Substitutions in an antibody Fv against a bacterial VRR-NUC domain-containing protein

The target sequence, possibly one domain of the protein: MIESDFTRAVHKKIPATVRKWKINDNFFGGVSDAFYRRLDGVGSPTWVEYKYIKALPKRESTLIVPKLSAQQRVWLEEAEAAGEKAFVIVGYKSKGVVYALDELDGITCEEFQKRLQSYQQLADVITASVQM

The starting Fv: VH: EVQLVQSGAEVKKPGASVKVSCKASGFTFTLHNMHWVRQAPGQGLEWIGYIDPYKGEATYARKFQGRVTMTADTSTSTVYMELSSLRSEDTAVYYCARLKRKQGFTFLYWGQGTLVTVSS VL: DVQVTQSPSSLSASVGDRVTITCRSSQSLKDEDGIDMLSWYLHKPGKAPQLLIYEVSLRASGVPDRFSGSGSGTDFTLTISSLQPEDFATYYCQQQSSSYITFGQGTKVEIK

This is the structural model for those sequences.
Amino acid sequence: MIESDFTRAVHKKIPATVRKWKINDNFFGGVSDAFYRRLDGVGSPTWVEYKYIKALPKRESTLIVPKLSAQQRVWLEEAEAAGEKAFVIVGYKSKGVVYALDELDGITCEEFQKRLQSYQQLADVITASVQM
Amino acid sequence: EVQLVQSGAEVKKPGASVKVSCKASGFTFTLHNMHWVRQAPGQGLEWIGYIDPYKGEATYARKFQGRVTMTADTSTSTVYMELSSLRSEDTAVYYCARLKRKQGFTFLYWGQGTLVTVSS
Amino acid sequence: DVQVTQSPSSLSASVGDRVTITCRSSQSLKDEDGIDMLSWYLHKPGKAPQLLIYEVSLRASGVPDRFSGSGSGTDFTLTISSLQPEDFATYYCQQQSSSYITFGQGTKVEIK
């Protein structure tokens, strides 16, 4: 399983009332991997960077740090400063963990494992974020 | 607040070049592509192309390929559009414009426009 | 390249009239999620264009509710339900693809 397979699996659980846009085109600038918004345009969007790891660190105390480029990080920070929602999802096998921007220095492998969520749970987080 | 401030009006002869500047403020300059659009007298809006200010790479509409060059200076948060081999048909108001992501990547932010007059 | 054609090229109307402008594209504008990437702008001489409608029917912030958009695929309409003095302007539809932007030729709305 690779990052794009993981992202697709999450997107399959997102309801049709949410506009979802997996952005692969430089035409729109240095955008994050995914954009979500209510289909009716009400409210603020949510921006998500997807990451995927194939293996956990051996030690439970080792930090799992999402590998973001400087441009990816500044994009999410600009979005949050503008009153939009932004977070990172790190996938592992068929589950993932939502990182807030203030958690991007890492969380421990122990905490990561406790916070693993299913595709449906991740989709519910995204869906709830665009309702606000 | 997002602002795009363009250089002043220009008068040029046919065959010359013109370089229009667009200084950006109120956002992170390198994250947002800058587009150029013009309107000749009595004509509609015409898209010229855009530049990625981080990579310094530009994409041009087919009509302008070979005559237009876009550059960016990250130290001054300024983009430039240079149009060469000017003809009277290039007389137009030239706008820089930026997309607003929240509203479906549409042109919400525009510069004030720069009149370029090409006369013999 | 995707072309968009507006109709009419101009019209005369009175304050209070219902105005309808159409935009037709040479190809479907739907993205993979079924969303049409079509916008409407208002433009007055000496001013920058103003966004009115995006994604066919969504009003931009601050745009009065007398402006509405509809359509799907290749046929799109801007409607002004009750024309106001400030609405005399030129209106443009705009499509965007992953690589290029195309504007319609414009529709000038003039006072009768």

The site has an aromatic middle and a basic flank. Target F27, F28 and W75 sit in helices, W21 and W47 in strands, and VH covers most of them. VL faces the strand residues R19, K20 and R37 of the target and a neighbouring loop carrying L39 and D40. Numbering runs sequentially along each chain. All structures and binding outcomes here are computed, not measured. Each round alters the best design so far, the parent sequence.

We begin with VH R101L in CDR-H3, where the arginine lies against target W47 and W75. The predicted effect on binding: probably a wash, so the parent sequence stays. Leucine touches target F28 and W47 but leaves W75. Nearby, VH N33 and L99 gain packing, while VH F105 loses some and VH D52 loses its hydrogen bond to target N26. The gains and losses may simply cancel.

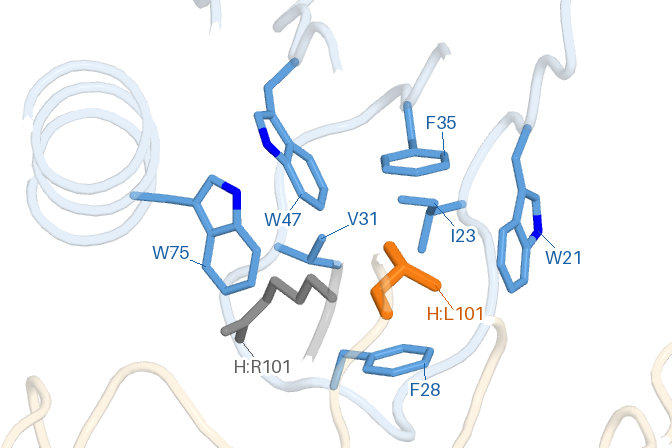
VH R101L near target F28, W47 and W75, with the old side chain gray, the new one orange and target residues blue. Dashes in these pictures mark polar contacts in a single prediction; the description keeps to bonds found in a majority of the models.

Next is VL I35F in CDR-L1, where the isoleucine rests on target R19. There is reason to expect that binding is neither stronger nor weaker, and isoleucine stays. The phenyl ring keeps target R19 and also reaches L39, so there seems to be room for more bulk but little reward for it.

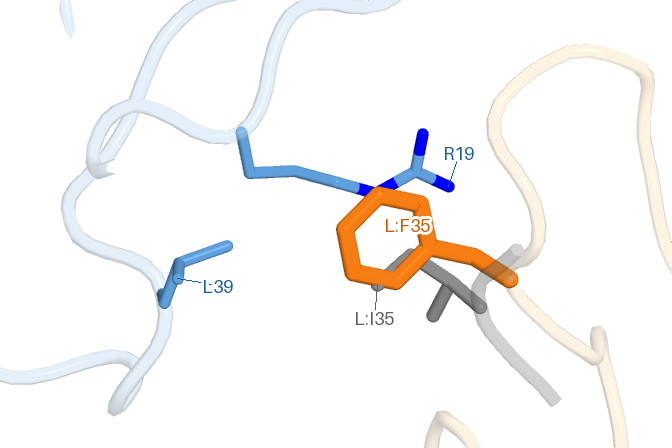
VL I35F beside target R19 and L39.

VH R101P again replaces the arginine that meets target W47 and W75. This variant is predicted to bind better and becomes the parent sequence. Proline touches the same tryptophans, so the contacts alone do not explain the gain. Its compact ring may fit them well or steady the loop. Removing the positive charge is unlikely to be the whole story, since leucine does that too.

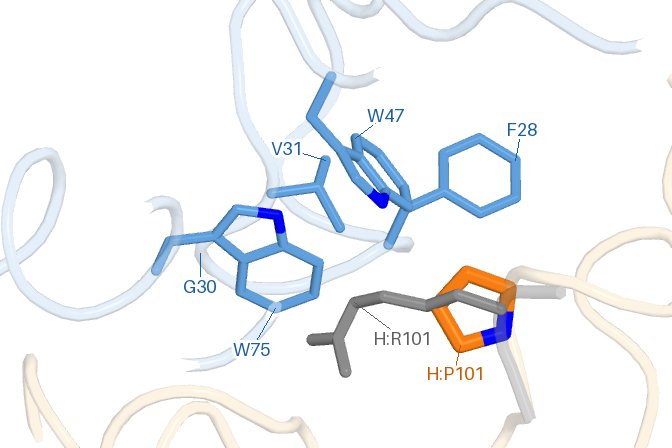
VH R101P among target F28, V31, W47 and W75.

VH G104D adds a side chain to a CDR-H3 glycine that only grazes target R37. The predicted effect: a large impairment, and glycine stays. The aspartate merely brushes target W21, and VH P101 loses target W47 as VH K102 picks up target W47 and E84. Perhaps the loop needs glycine's backbone freedom, or the carboxylate sheds water without finding a partner.

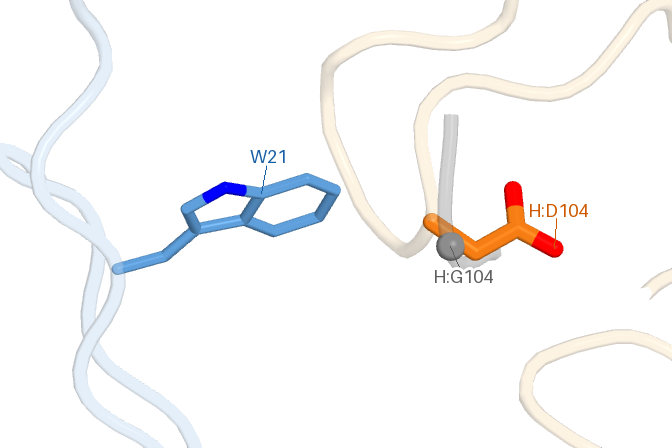
VH G104D beside target W21.

VH P101E puts an acid where proline sits against target W47 and W75. We can expect binding to stay about the same, so proline is retained. Glutamate keeps both tryptophans and adds target V31, presumably through its methylene groups. A rigid ring is therefore apparently not the only way to fill this position.

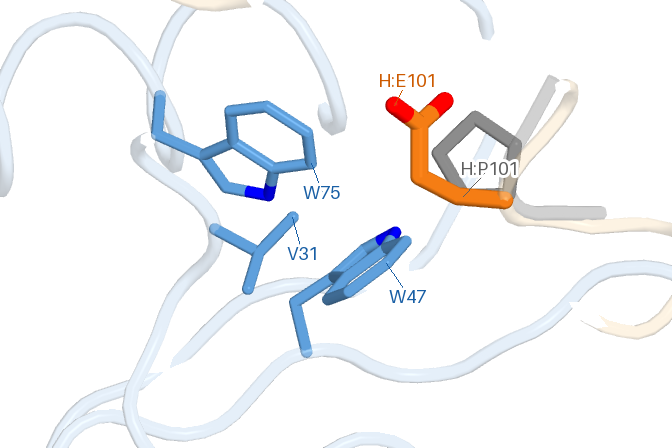
VH P101E with target V31, W47 and W75.

VL D33E lengthens a CDR-L1 acid that forms salt bridges with target R19 and K20 and leans on the lysine. The variant binds better in the model and is carried forward. Glutamate keeps the packing and salt bridge with target K20 and lets go of R19. The extra reach may give a better geometry with the lysine, while target R19 still has VL D31 and E55 as partners.

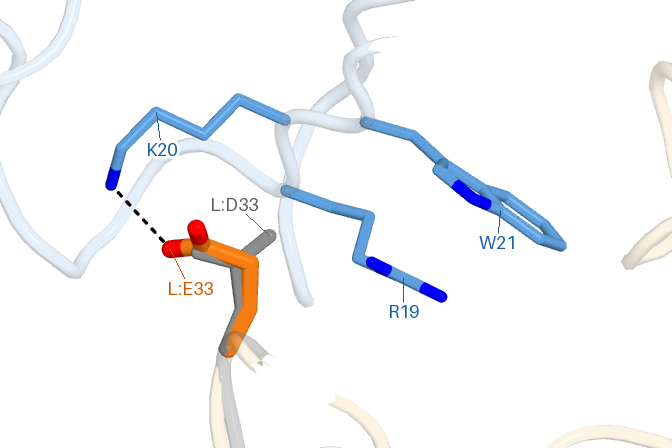
VL D33E with target R19, K20 and W21.

VH F107L changes a CDR-H3 residue that has no persistent contact with the target. The predicted effect: an improvement, and leucine joins the parent sequence. It makes no lasting contact either, so the interface offers no explanation. An indirect effect on how the loop sits is possible.

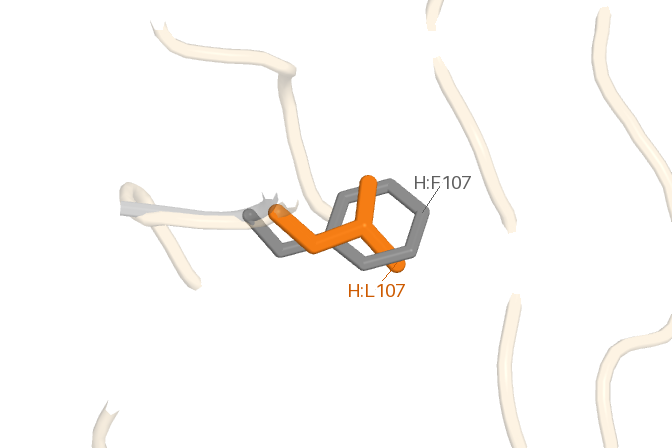
VH F107L, with no target residue near enough to be drawn.

VH Y50T is in CDR-H2, where the tyrosine lies against target N26 and F27 and hydrogen bonds to the F27 backbone. There is reason to expect weaker binding, and tyrosine stays. Threonine still touches target F27 but loses the other interactions. VH D52 also loses its bond to target N26, and VL S99 lets go of target D25 and F27. New contacts from VH N33 and VH W47 apparently do not compensate.

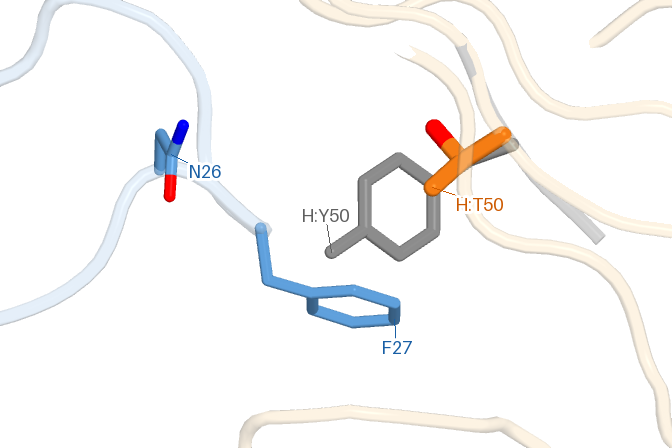
VH Y50T beside target N26 and F27.

VH Y50P replaces the same tyrosine, with its hold on target N26 and F27. This variant is predicted to bind worse and is set aside. Proline touches only target F27, and the same VH D52 and VL S99 contacts disappear. Two different small residues giving similar losses suggests that tyrosine's reach and hydroxyl help organize this corner.

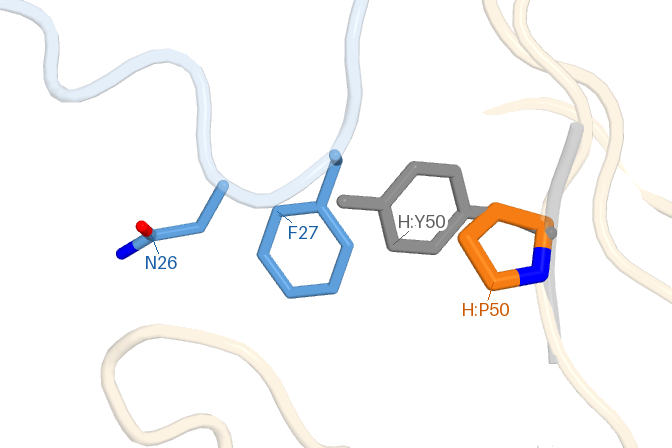
VH Y50P beside target N26 and F27.

The next round, VL I35R, returns to the isoleucine resting on target R19. The computed effect: a large impairment, so isoleucine remains. The new arginine lies against target R19 and W21 and hydrogen bonds to the K20 backbone. But it brings its charge close to target R19, whose salt bridge with VL D31 is lost. Since bulky phenylalanine is tolerated, repulsion is a likelier cause than size.

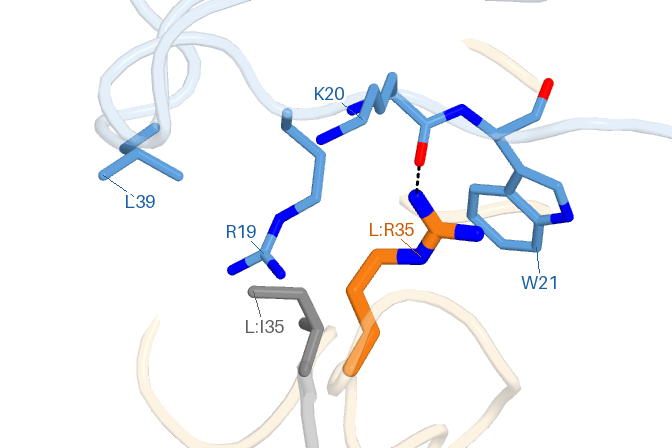
VL I35R among target R19, K20, W21 and L39.

VL E55W replaces the CDR-L2 glutamate that forms salt bridges with target R19 and R37. We can expect much weaker binding, and the parent sequence stands. Tryptophan lies against target R19 but cannot pair with either charge. Losing those bridges probably far outweighs a new backbone hydrogen bond from VH K102 to target R37.

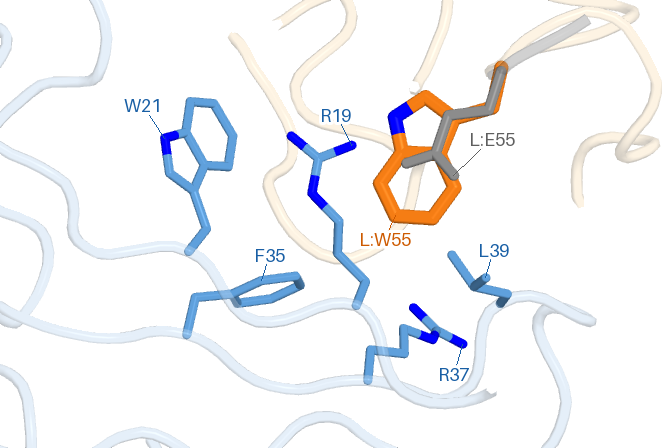
VL E55W among target R19, W21, F35 and R37.

VL E55Q swaps that same partner of target R19 and R37 for its amide. The variant is predicted to bind far worse, and glutamate stays. The model cannot place this Fv reliably, so its contacts are unknown. Still, glutamine is nearly the same shape as glutamate, which, taken with the tryptophan result, points to the negative charge as what matters.

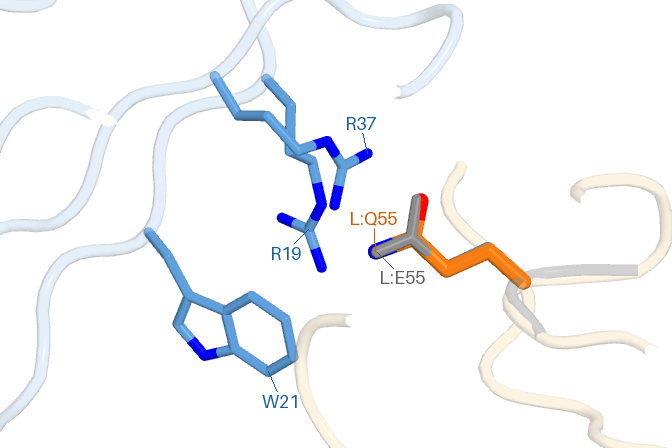
VL E55Q laid onto the parent sequence's pose, with target R19, W21 and R37.

VL L58Y, also in CDR-L2, replaces a leucine that sits against target D40. The predicted effect: a large impairment, and leucine is kept. Tyrosine trades that packing for a hydrogen bond to the target L39 backbone, and VL Q96 picks up target F27. The ring may fit poorly against the target loop, though these contacts hardly explain so large a drop.

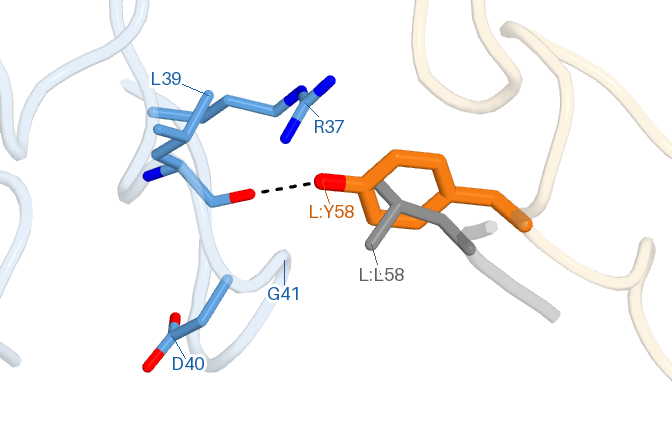
VL L58Y near target R37, L39, D40 and G41.

VH P101R returns the starting residue to where proline meets target W47 and W75, now with VL D33E and VH F107L present. There is reason to expect much weaker binding, so proline stays. Arginine keeps both tryptophans, adds target A79 and even forms a salt bridge with target E84. Confining and partly burying so long a cation may cost more than those contacts return. The gap is wider than in the earlier comparison of these residues, perhaps because the background has changed.

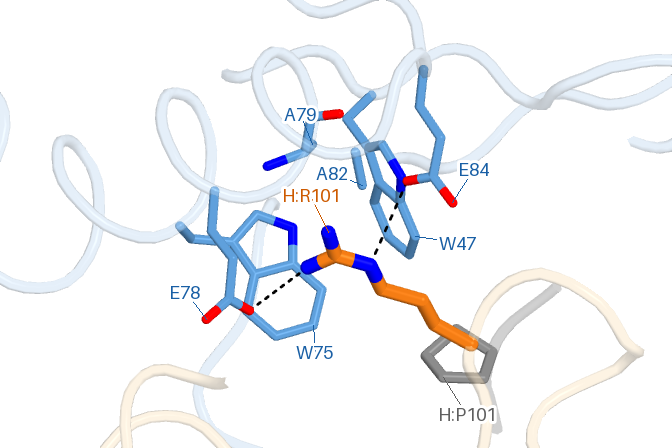
VH P101R among target W47, W75, A79 and E84.

The best design carries VH R101P/F107L and VL D33E. It is predicted to bind far better than the start, and its interface is modelled with confidence.

Its sequence: VH: EVQLVQSGAEVKKPGASVKVSCKASGFTFTLHNMHWVRQAPGQGLEWIGYIDPYKGEATYARKFQGRVTMTADTSTSTVYMELSSLRSEDTAVYYCARLKPKQGFTLLYWGQGTLVTVSS VL: DVQVTQSPSSLSASVGDRVTITCRSSQSLKDEEGIDMLSWYLHKPGKAPQLLIYEVSLRASGVPDRFSGSGSGTDFTLTISSLQPEDFATYYCQQQSSSYITFGQGTKVEIK

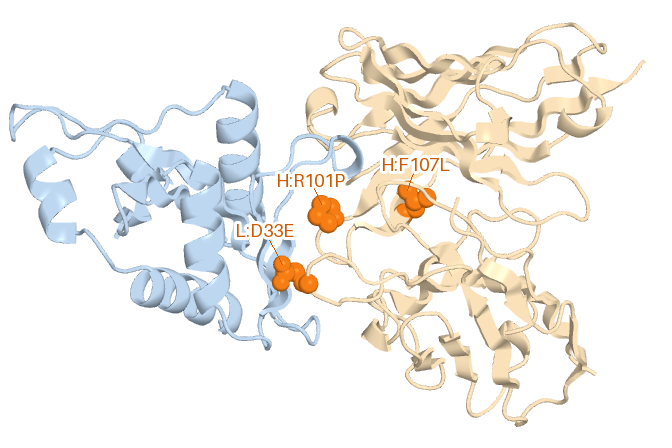
The whole final complex, with the target pale blue, the Fv pale orange and side chains that differ from the start as orange spheres.

On the basic flank, the predictions favor acids: glutamate at VL 55 for target R19 and R37, and glutamate over aspartate at VL 33 for target K20. Beside them they favor a hydrophobic residue at VL 35, either isoleucine or phenylalanine, and leucine at VL 58. Over the aromatic middle they favor tyrosine at VH 50 for target N26 and F27, and proline or glutamate at VH 101 for target W47 and W75, with glycine at VH 104 and leucine at VH 107. VH L31 and F105 also make broad modelled contacts, though neither is varied here. The predictions argue against arginine at VL 35 or VH 101, a neutral residue at VL 55, a small one at VH 50, aspartate at VH 104 and tyrosine at VL 58, even where the substitution adds contacts.